The target was a DUF3168 domain-containing protein from Tenacibaculum soleae. Its site comprised a helix, neighbouring strands and nearby loops, and the binder was a 118-residue nanobody.

Target sequence: MFTEFSTQVNTDLRSVTNLTALLSKGVDGVRPLMAEAEDGDNLVVYRVKNNGLATKDYAQEWQLVVTCWATTYNTAVQIADAVIIGLLEYRKYRFVGGEPQFNEQGQIYTELIFNILK

Starting nanobody: QVQLVESGGGLVQAGGSLRLSCAASGSTFSIIEEGWYRQAPGKERELVAAILIKRDLTYYADSVKGRFTISRDNAKNTVYLQMNSLKPEDTAVYYCAAYSSRDYKEYWGQGTQVTVSS

A model of the two together, with the target as the first chain:
């Protein structure tokens, strides 16, 4: 389940041309689980999580979290919007929310949350 | 439970305009995405336009960009599709859809016919 969703998310994100064009390493800027860009580059990190027992209408409730790292506010917004719009066309990711934030080092990141429909 | 009621379809000459409306009722607080889909005979249903309420972000299919505008009246829980410069290729049944993050479910309207004569 985690492996299956993570593989599909990797494929889907790397296929969003408008997103990967914004990343410092292109398609290689789409990374699982851990931020590997302490160098301050533009990248996205994704993880899949389960929110507990399935509801009556779904077998399980799964979410995608995409963390978008950027060096400027404008780029952060562009990357986040590219993720949201690019994933929309797959019709299995439903954007829940997320806003730009700063960590204690002053780096700009956006944590986007999507519900995954099976 | 969410109910969607569409209106505003009809017959119009090429180059004309129509405005579709979709009124939502019921448990509307958890609706986070609303959109318009269309289905022409013999074709698959396609997403035409969407509004992502949590981000105030809009999507348009390439075939309608610059001609169609999606908007939402939050007070009325109503989403609109303003369709300008209509072409015979826009002939289809148009469906309103809303995604509820609480129910993990997409709700659909009954559909409204739009026919564009040459």
């Amino acid at each position: 389940m985690f492996t299956e969703f993570s593989t599909q998310v990797n494929t889907d994100l790397r296929s969003v041309t408008n997103l990967t064009a914004l990343l410092s390493k292109g398609v290689d800027g789409v990374r699982p689980l851990m931020a590997e860009a302490e160098d301050g580059d533009n990248l996205v990190v994704y993880r899949v999580k389960n929110n507990g027992l399935a509801t009556k209408d779904y077998a399980q409730e799964w979410q995608l979290v995409v963390t978008c790292w950027a060096t400027t506010y404008n780029t952060a917004v562009q990357i986040a919007d590219a993720v949201i719009i690019g994933l929309l066309e797959y019709r299995k990711y439903r954007f829940v929310g997320g806003e730009p934030q700063f960590n204690e080092q002053g780096q700009i990141y956006t944590e986007l949350i999507f519900n995954i429909l099976k | 439970q969410v109910q969607l009621v569409e209106s505003g379809g009809g017959l119009v000459q090429a180059g004309g305009s129509l405005r579709l409306s979709c009124a939502a009722s019921g448990s509307t607080f958890s609706i986070i995405e609303e959109g318009w889909y269309r289905q022409a005979p013999g074709k698959e249903r396609e997403l035409v336009a969407a509004i992502l309420i949590k981000r105030d972000l809009t999507y348009y299919a390439d075939s309608v960009k610059g001609r169609f505008t999606i908007s939402r009246d939050n007070a009325k829980n109503t989403v609109y599709l303003q369709m300008n410069s209509l072409k015979p290729e826009d002939t289809a049944v148009y469906y309103c859809a809303a995604y509820s993050s609480r129910d993990y479910k997409e709700y659909w309207g009954q559909g409204t016919q739009v026919t564009v004569s040459s």

Numbering runs sequentially along each chain, not by an antibody scheme, and all mutations were in the nanobody. Structures and outcomes alike were computed, not measured. Each mutant was compared with the parent sequence, the best design up to that point.

The first mutant changed Y to N at position 59 and K to A at position 105. In CDR2, Y59 had rested against target I85, L88 and E89; K105, in CDR3, had no steady contact. The predicted grip loosened sharply, and no reliable pose emerged. Asparagine probably covered the helix less well than an aromatic ring.

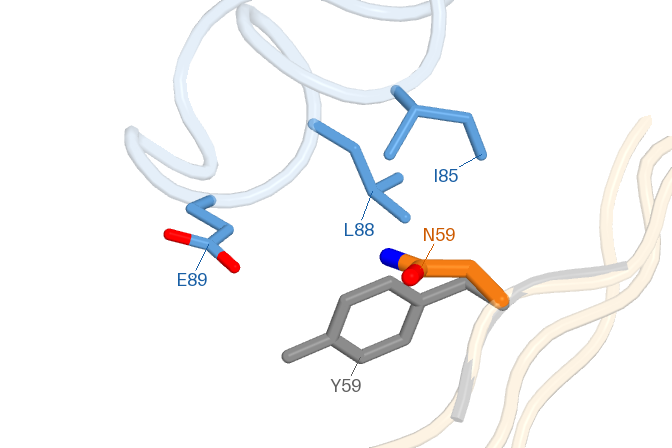
Y to N at position 59 on the parent's pose near target I85, L88 and E89, with the old side chain gray, the new orange and target residues blue. Here and below, any dashes link polar atoms that lie close in one sampled model; a bond that most other predictions lack is treated as absent in the text.

Next came T to Q at position 58 and Y to F at position 99. T58 had grazed target I85, while Y99, in CDR3, packed against target R94 and L117 and hydrogen-bonded to N115. Predicted binding declined steeply, leaving the pose uncertain. Phenylalanine lacks tyrosine's hydroxyl, which may have mattered.

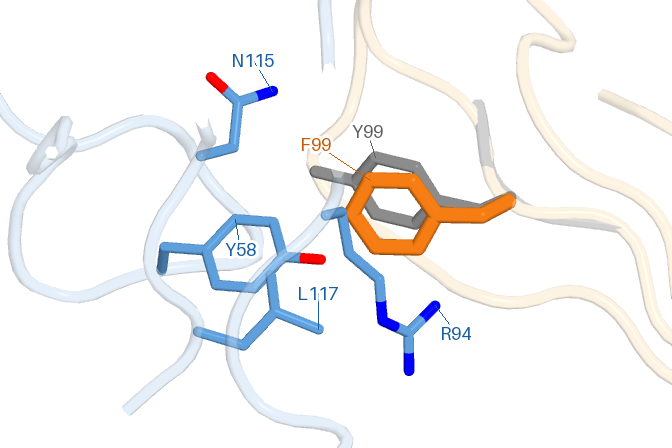
Y to F at position 99 on the parent's pose, near target R94, N115 and L117.

Another mutant paired E to R at position 33 (CDR1) with L to E at position 52 (CDR2). E33 had brushed target L88 and R94, and L52 target I84. The modelled complex was far less stable, with no dependable pose. Both charges looked misplaced: positive beside target arginines, negative beside hydrophobic residues.

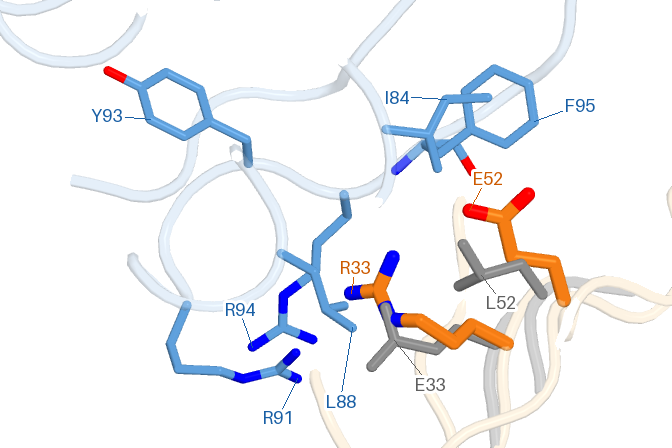
E to R at position 33 and L to E at position 52 on the parent's pose, near target I84, R91 and R94.

R to L at position 55 came with D to R at position 103. R55, in CDR2, had salt-bridged target D81, packed against I84 and F95, and hydrogen-bonded to the G98 backbone; D103 had no consistent partner. The prediction was much weaker binding, without a settled pose. Lost polar contacts or the charge reversal in CDR3 could have been responsible.

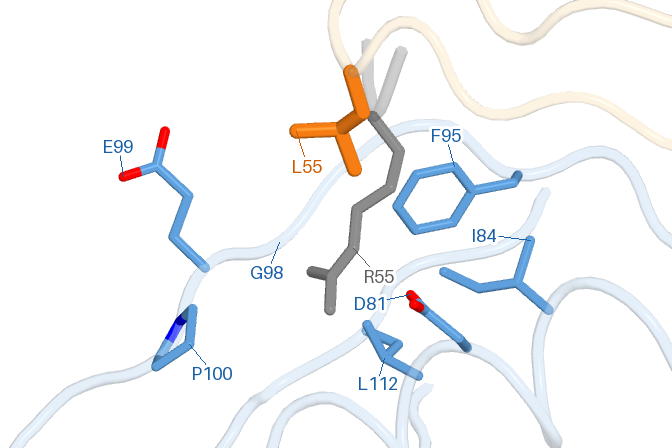
R to L at position 55 on the parent's pose, near target D81, F95 and G98.

K to R at position 54 accompanied Y to F at position 104. K54 had skimmed target F95 and V96, and Y104, in CDR3, lay against target E61 and N115. The pair produced a large predicted loss in binding and no trustworthy pose. The contacts did not explain why such conservative changes cost so much.

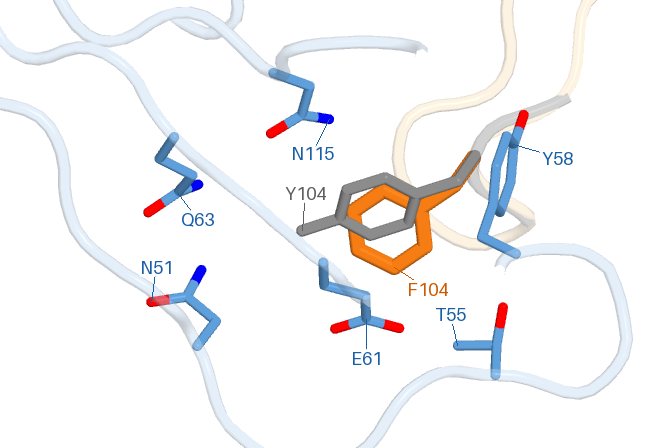
Y to F at position 104 on the parent's pose, near target E61 and N115.

The next mutant combined E to P at position 33, lightly touching target L88 and R94, with R to T at position 55, the partner of target D81. The modelled complex seemed far looser, its pose unresolved. Proline might have distorted CDR1, and threonine offered little of arginine's reach.

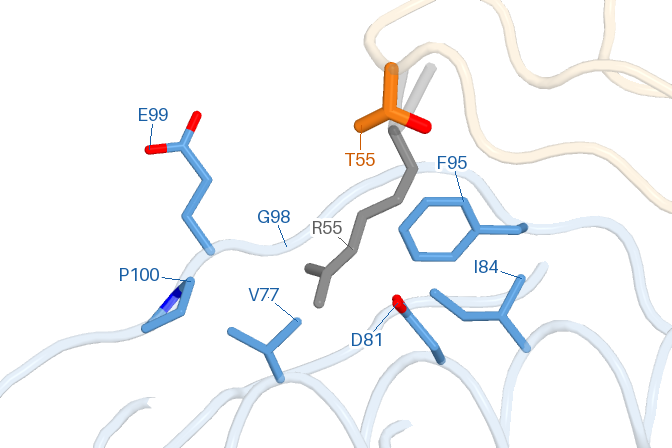
R to T at position 55 on the parent's pose, near target D81, I84 and F95.

L to R at position 57 was joined by S to G at position 101. L57, in CDR2, had packed against target D81, I84 and I85; S101 just reached target N115. The predicted grip slackened greatly, with no firm pose. Arginine may have suited the isoleucines poorly, or glycine made CDR3 too flexible.

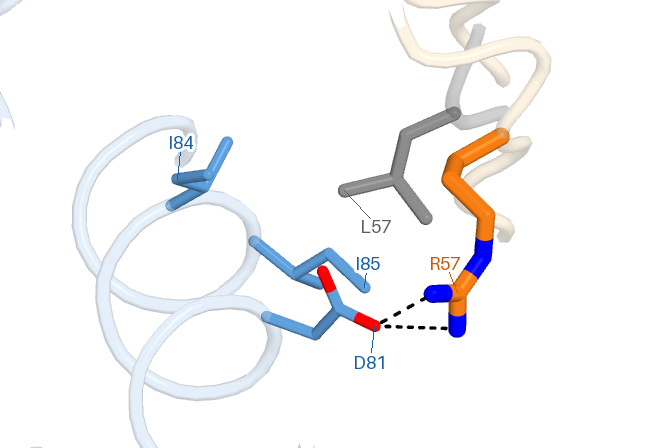
L to R at position 57, near target D81, I84 and I85.

Then came I to Y at position 32, a CDR1 contact with target V96, and Y to E at position 99, which had engaged target R94, N115 and L117. Predicted binding fell heavily, and the pose was unreliable. Crowding at position 32 and the missing ring at 99 were both plausible causes.

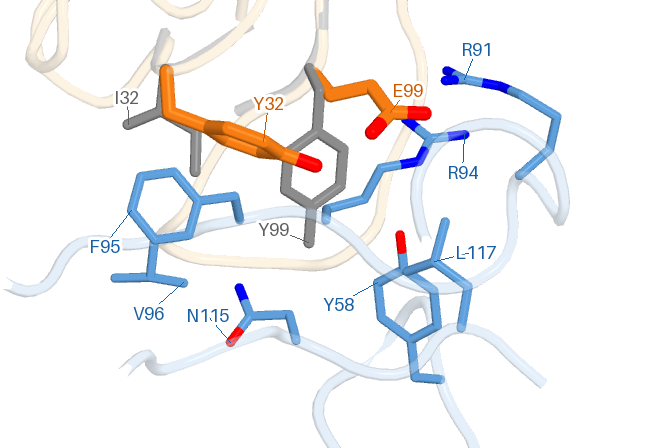
I to Y at position 32 and Y to E at position 99 on the parent's pose, near target R94, V96 and N115.

D to E at position 103 was paired with Y to N at position 104. Only Y104 had steady contacts, with target E61 and N115. The modelled complex was more stable, and this mutant became the parent sequence. E103 remained unengaged, and N104 kept only the N115 contact. S101 now packed against target V96 and hydrogen-bonded through its backbone to N115, and framework L47 met target R91, although Y99 left target L117. A smaller residue at 104 may have let CDR3 settle against the strands.

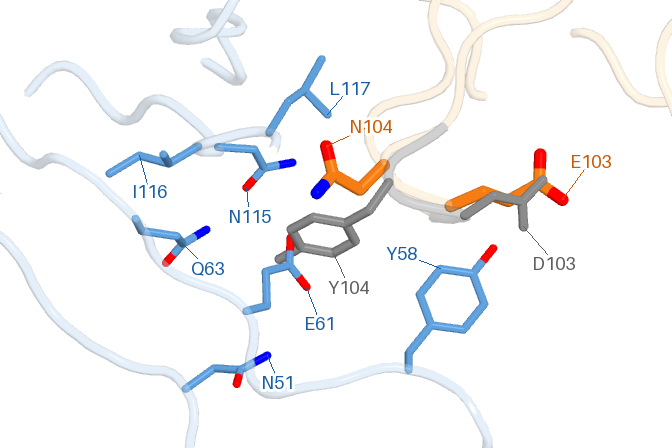
D to E at position 103 and Y to N at position 104, near target E61 and N115.

The following mutant carried E to S at position 33 and Y to D at position 99. In the new parent, E33 salt-bridged target R91 and R94, while Y99 contacted target R94 and N115. The prediction was greatly reduced binding, with no clear pose. Moving the negative charge to position 99 apparently could not replace those interactions.

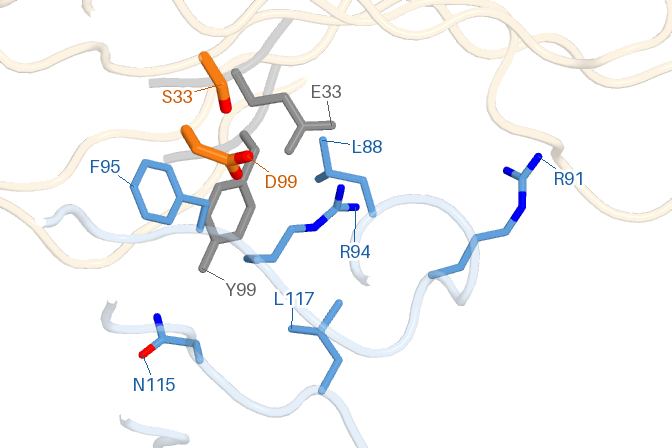
E to S at position 33 and Y to D at position 99, near target R91, R94 and N115.

A to V at position 50 came with Y to R at position 59. Both CDR2 residues had packed against target L88, and Y59 also against I85 and E89. This produced a large loss in predicted binding. R59 kept those contacts and added a salt bridge to E89, but V50 only grazed L88. Framework Y37 and CDR3's E106 gained packing, while both contacts with target V96 vanished. The nanobody had perhaps shifted, at a cost the new salt bridge did not repay.

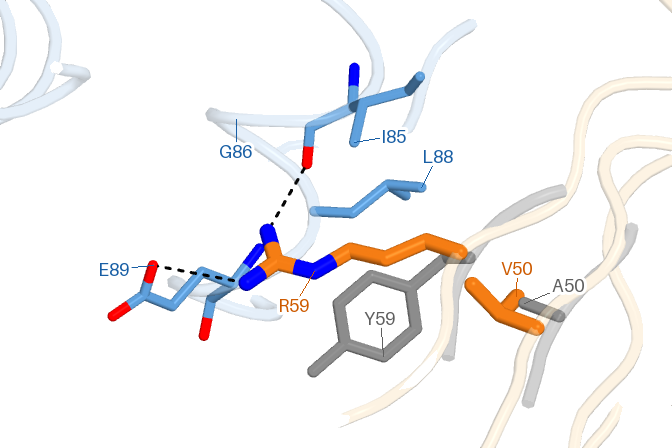
A to V at position 50 and Y to R at position 59, near target I85, L88 and E89.

Next were I to L at position 32, against target V96, and Y to Q at position 59, against the target helix. The modelled complex seemed more loosely bound. L32 still reached V96, though S101 no longer did, and Q59 traded the helix packing for a hydrogen bond to target R91. That bond was probably a poor substitute for the ring.

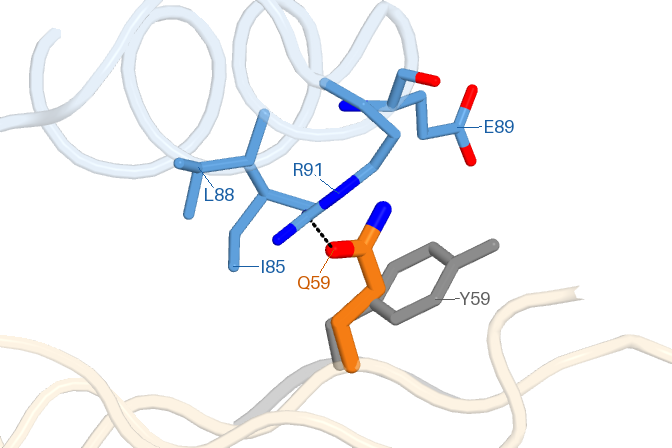
Y to Q at position 59, near target I85, L88, E89 and R91.

E to D at position 33 and L to V at position 57 shortened the residues contacting the target's arginine pair and helix, respectively. The predicted grip was about the same, so the parent stayed. D33 retained both salt bridges, suggesting that charge mattered more than length. V57 touched only target I85, and Y59, S101 and N104 each lost a contact, apparently at little cost.

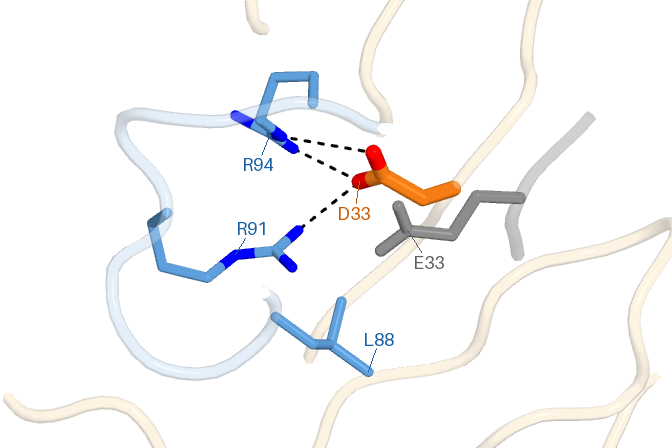
E to D at position 33, near target L88, R91 and R94.

L to F at position 57, against target D81, I84 and I85, accompanied E to G at position 106, a salt-bridge partner of target R94. Predicted binding dropped sharply, and no convincing pose remained. The ring may have been too bulky, or the lost charge too important.

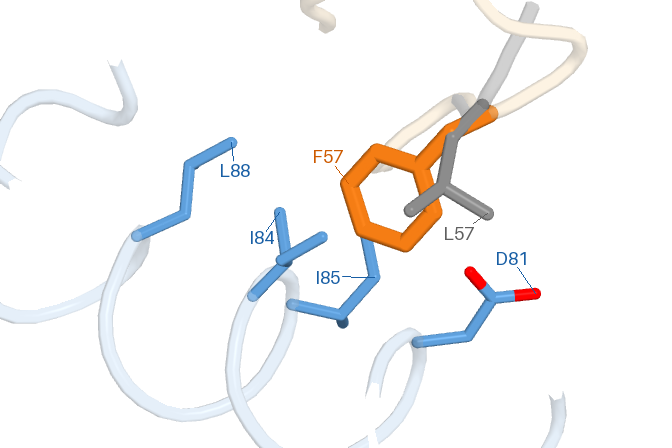
L to F at position 57 on the parent's pose, near target D81, I84 and I85.

I to V at position 32 was combined with R to L at position 55. I32 had contacted target V96, and R55 target D81, I84, F95 and G98. The modelled complex was about equally stable, and the parent was retained. V32 brushed target F95, and L55 packed only against F95. R55's salt bridge thus looked dispensable here, so the earlier loss with leucine may have reflected its companion mutation or the different parent.

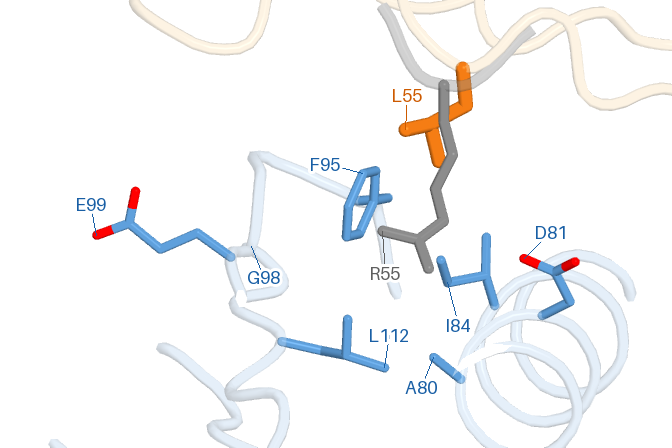
R to L at position 55, near target D81, I84 and F95.

Y to W at position 99 came with N to Y at position 104. Both old residues had contacted target N115, and Y99 also R94. The prediction was much poorer binding. Both rings reached target L117 and Y104 regained E61, but position 99 lost its hydrogen bond and S101 lost both its contacts. The added bulk probably displaced CDR3.

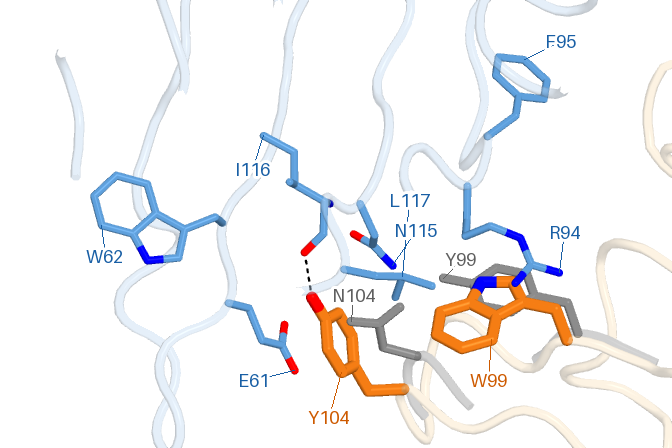
Y to W at position 99 and N to Y at position 104, near target R94, N115 and L117.

Another mutant joined I to V at position 32 with L to I at position 52. In the parent, I32 packed against target V96 and L52 against target L88. The pair produced a predicted gain in binding and became the parent sequence. V32 only skimmed target F95 and V96, while I52 packed against I84 and F95. Isoleucine's branching may have fitted better between helix and strand, though neither mutation was tested alone.

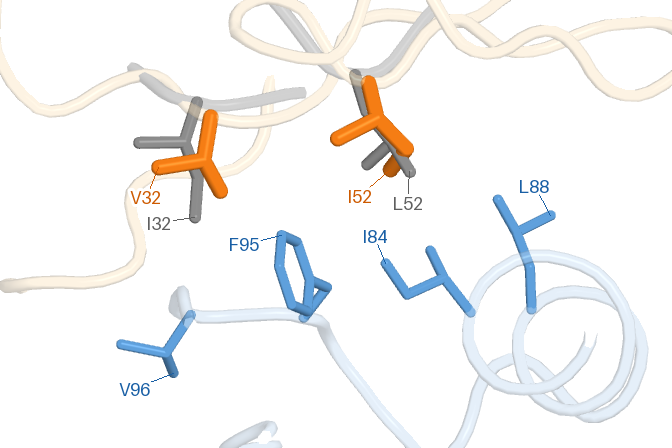
I to V at position 32 and L to I at position 52, near target I84, F95 and V96.

V to I at position 32, lightly touching target F95 and V96, was then paired with E to R at position 106, salt-bridged to target R94. The modelled complex seemed far more loosely bound, with no credible pose. Since earlier parents had carried I32, repulsion between the arginines was the likelier cause.

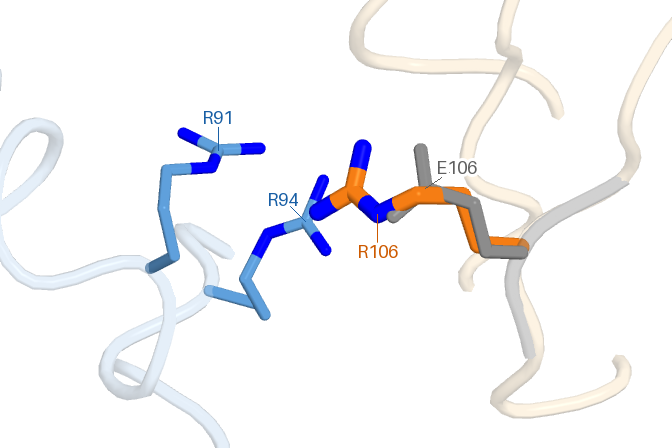
E to R at position 106 on the parent's pose, near target R91 and R94.

The best design therefore carried I to V at position 32, L to I at position 52, D to E at position 103 and Y to N at position 104. Its predicted binding was far better than the start's, although the modelled interface was only moderately confident.

Final nanobody: QVQLVESGGGLVQAGGSLRLSCAASGSTFSIVEEGWYRQAPGKERELVAAIIIKRDLTYYADSVKGRFTISRDNAKNTVYLQMNSLKPEDTAVYYCAAYSSRENKEYWGQGTQVTVSS

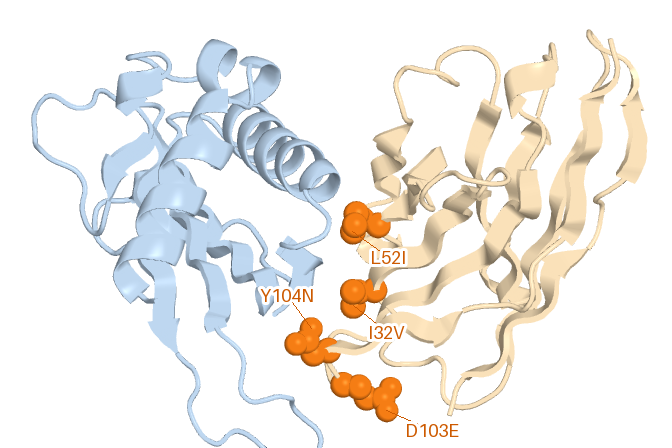
The final complex, with the target pale blue, the nanobody pale orange and side chains differing from the start as orange spheres.

The predictions favored hydrophobic coverage of target I84, I85, L88 and F95, supplied by nanobody A50, I52, L57 and Y59. Position 55 accepted arginine or, in one setting, leucine. Facing target R91 and R94, they favored acidic residues at positions 33 and 106. Near target N115, they favored tyrosine at 99 and a compact asparagine at 104, with S101 close enough for a backbone hydrogen bond. Because mutations came in pairs, these preferences remained inferences. The changes to avoid appeared to be positive charge facing the target arginines, polar replacements on the hydrophobic patch, and bulk that pushed CDR3 off the strands.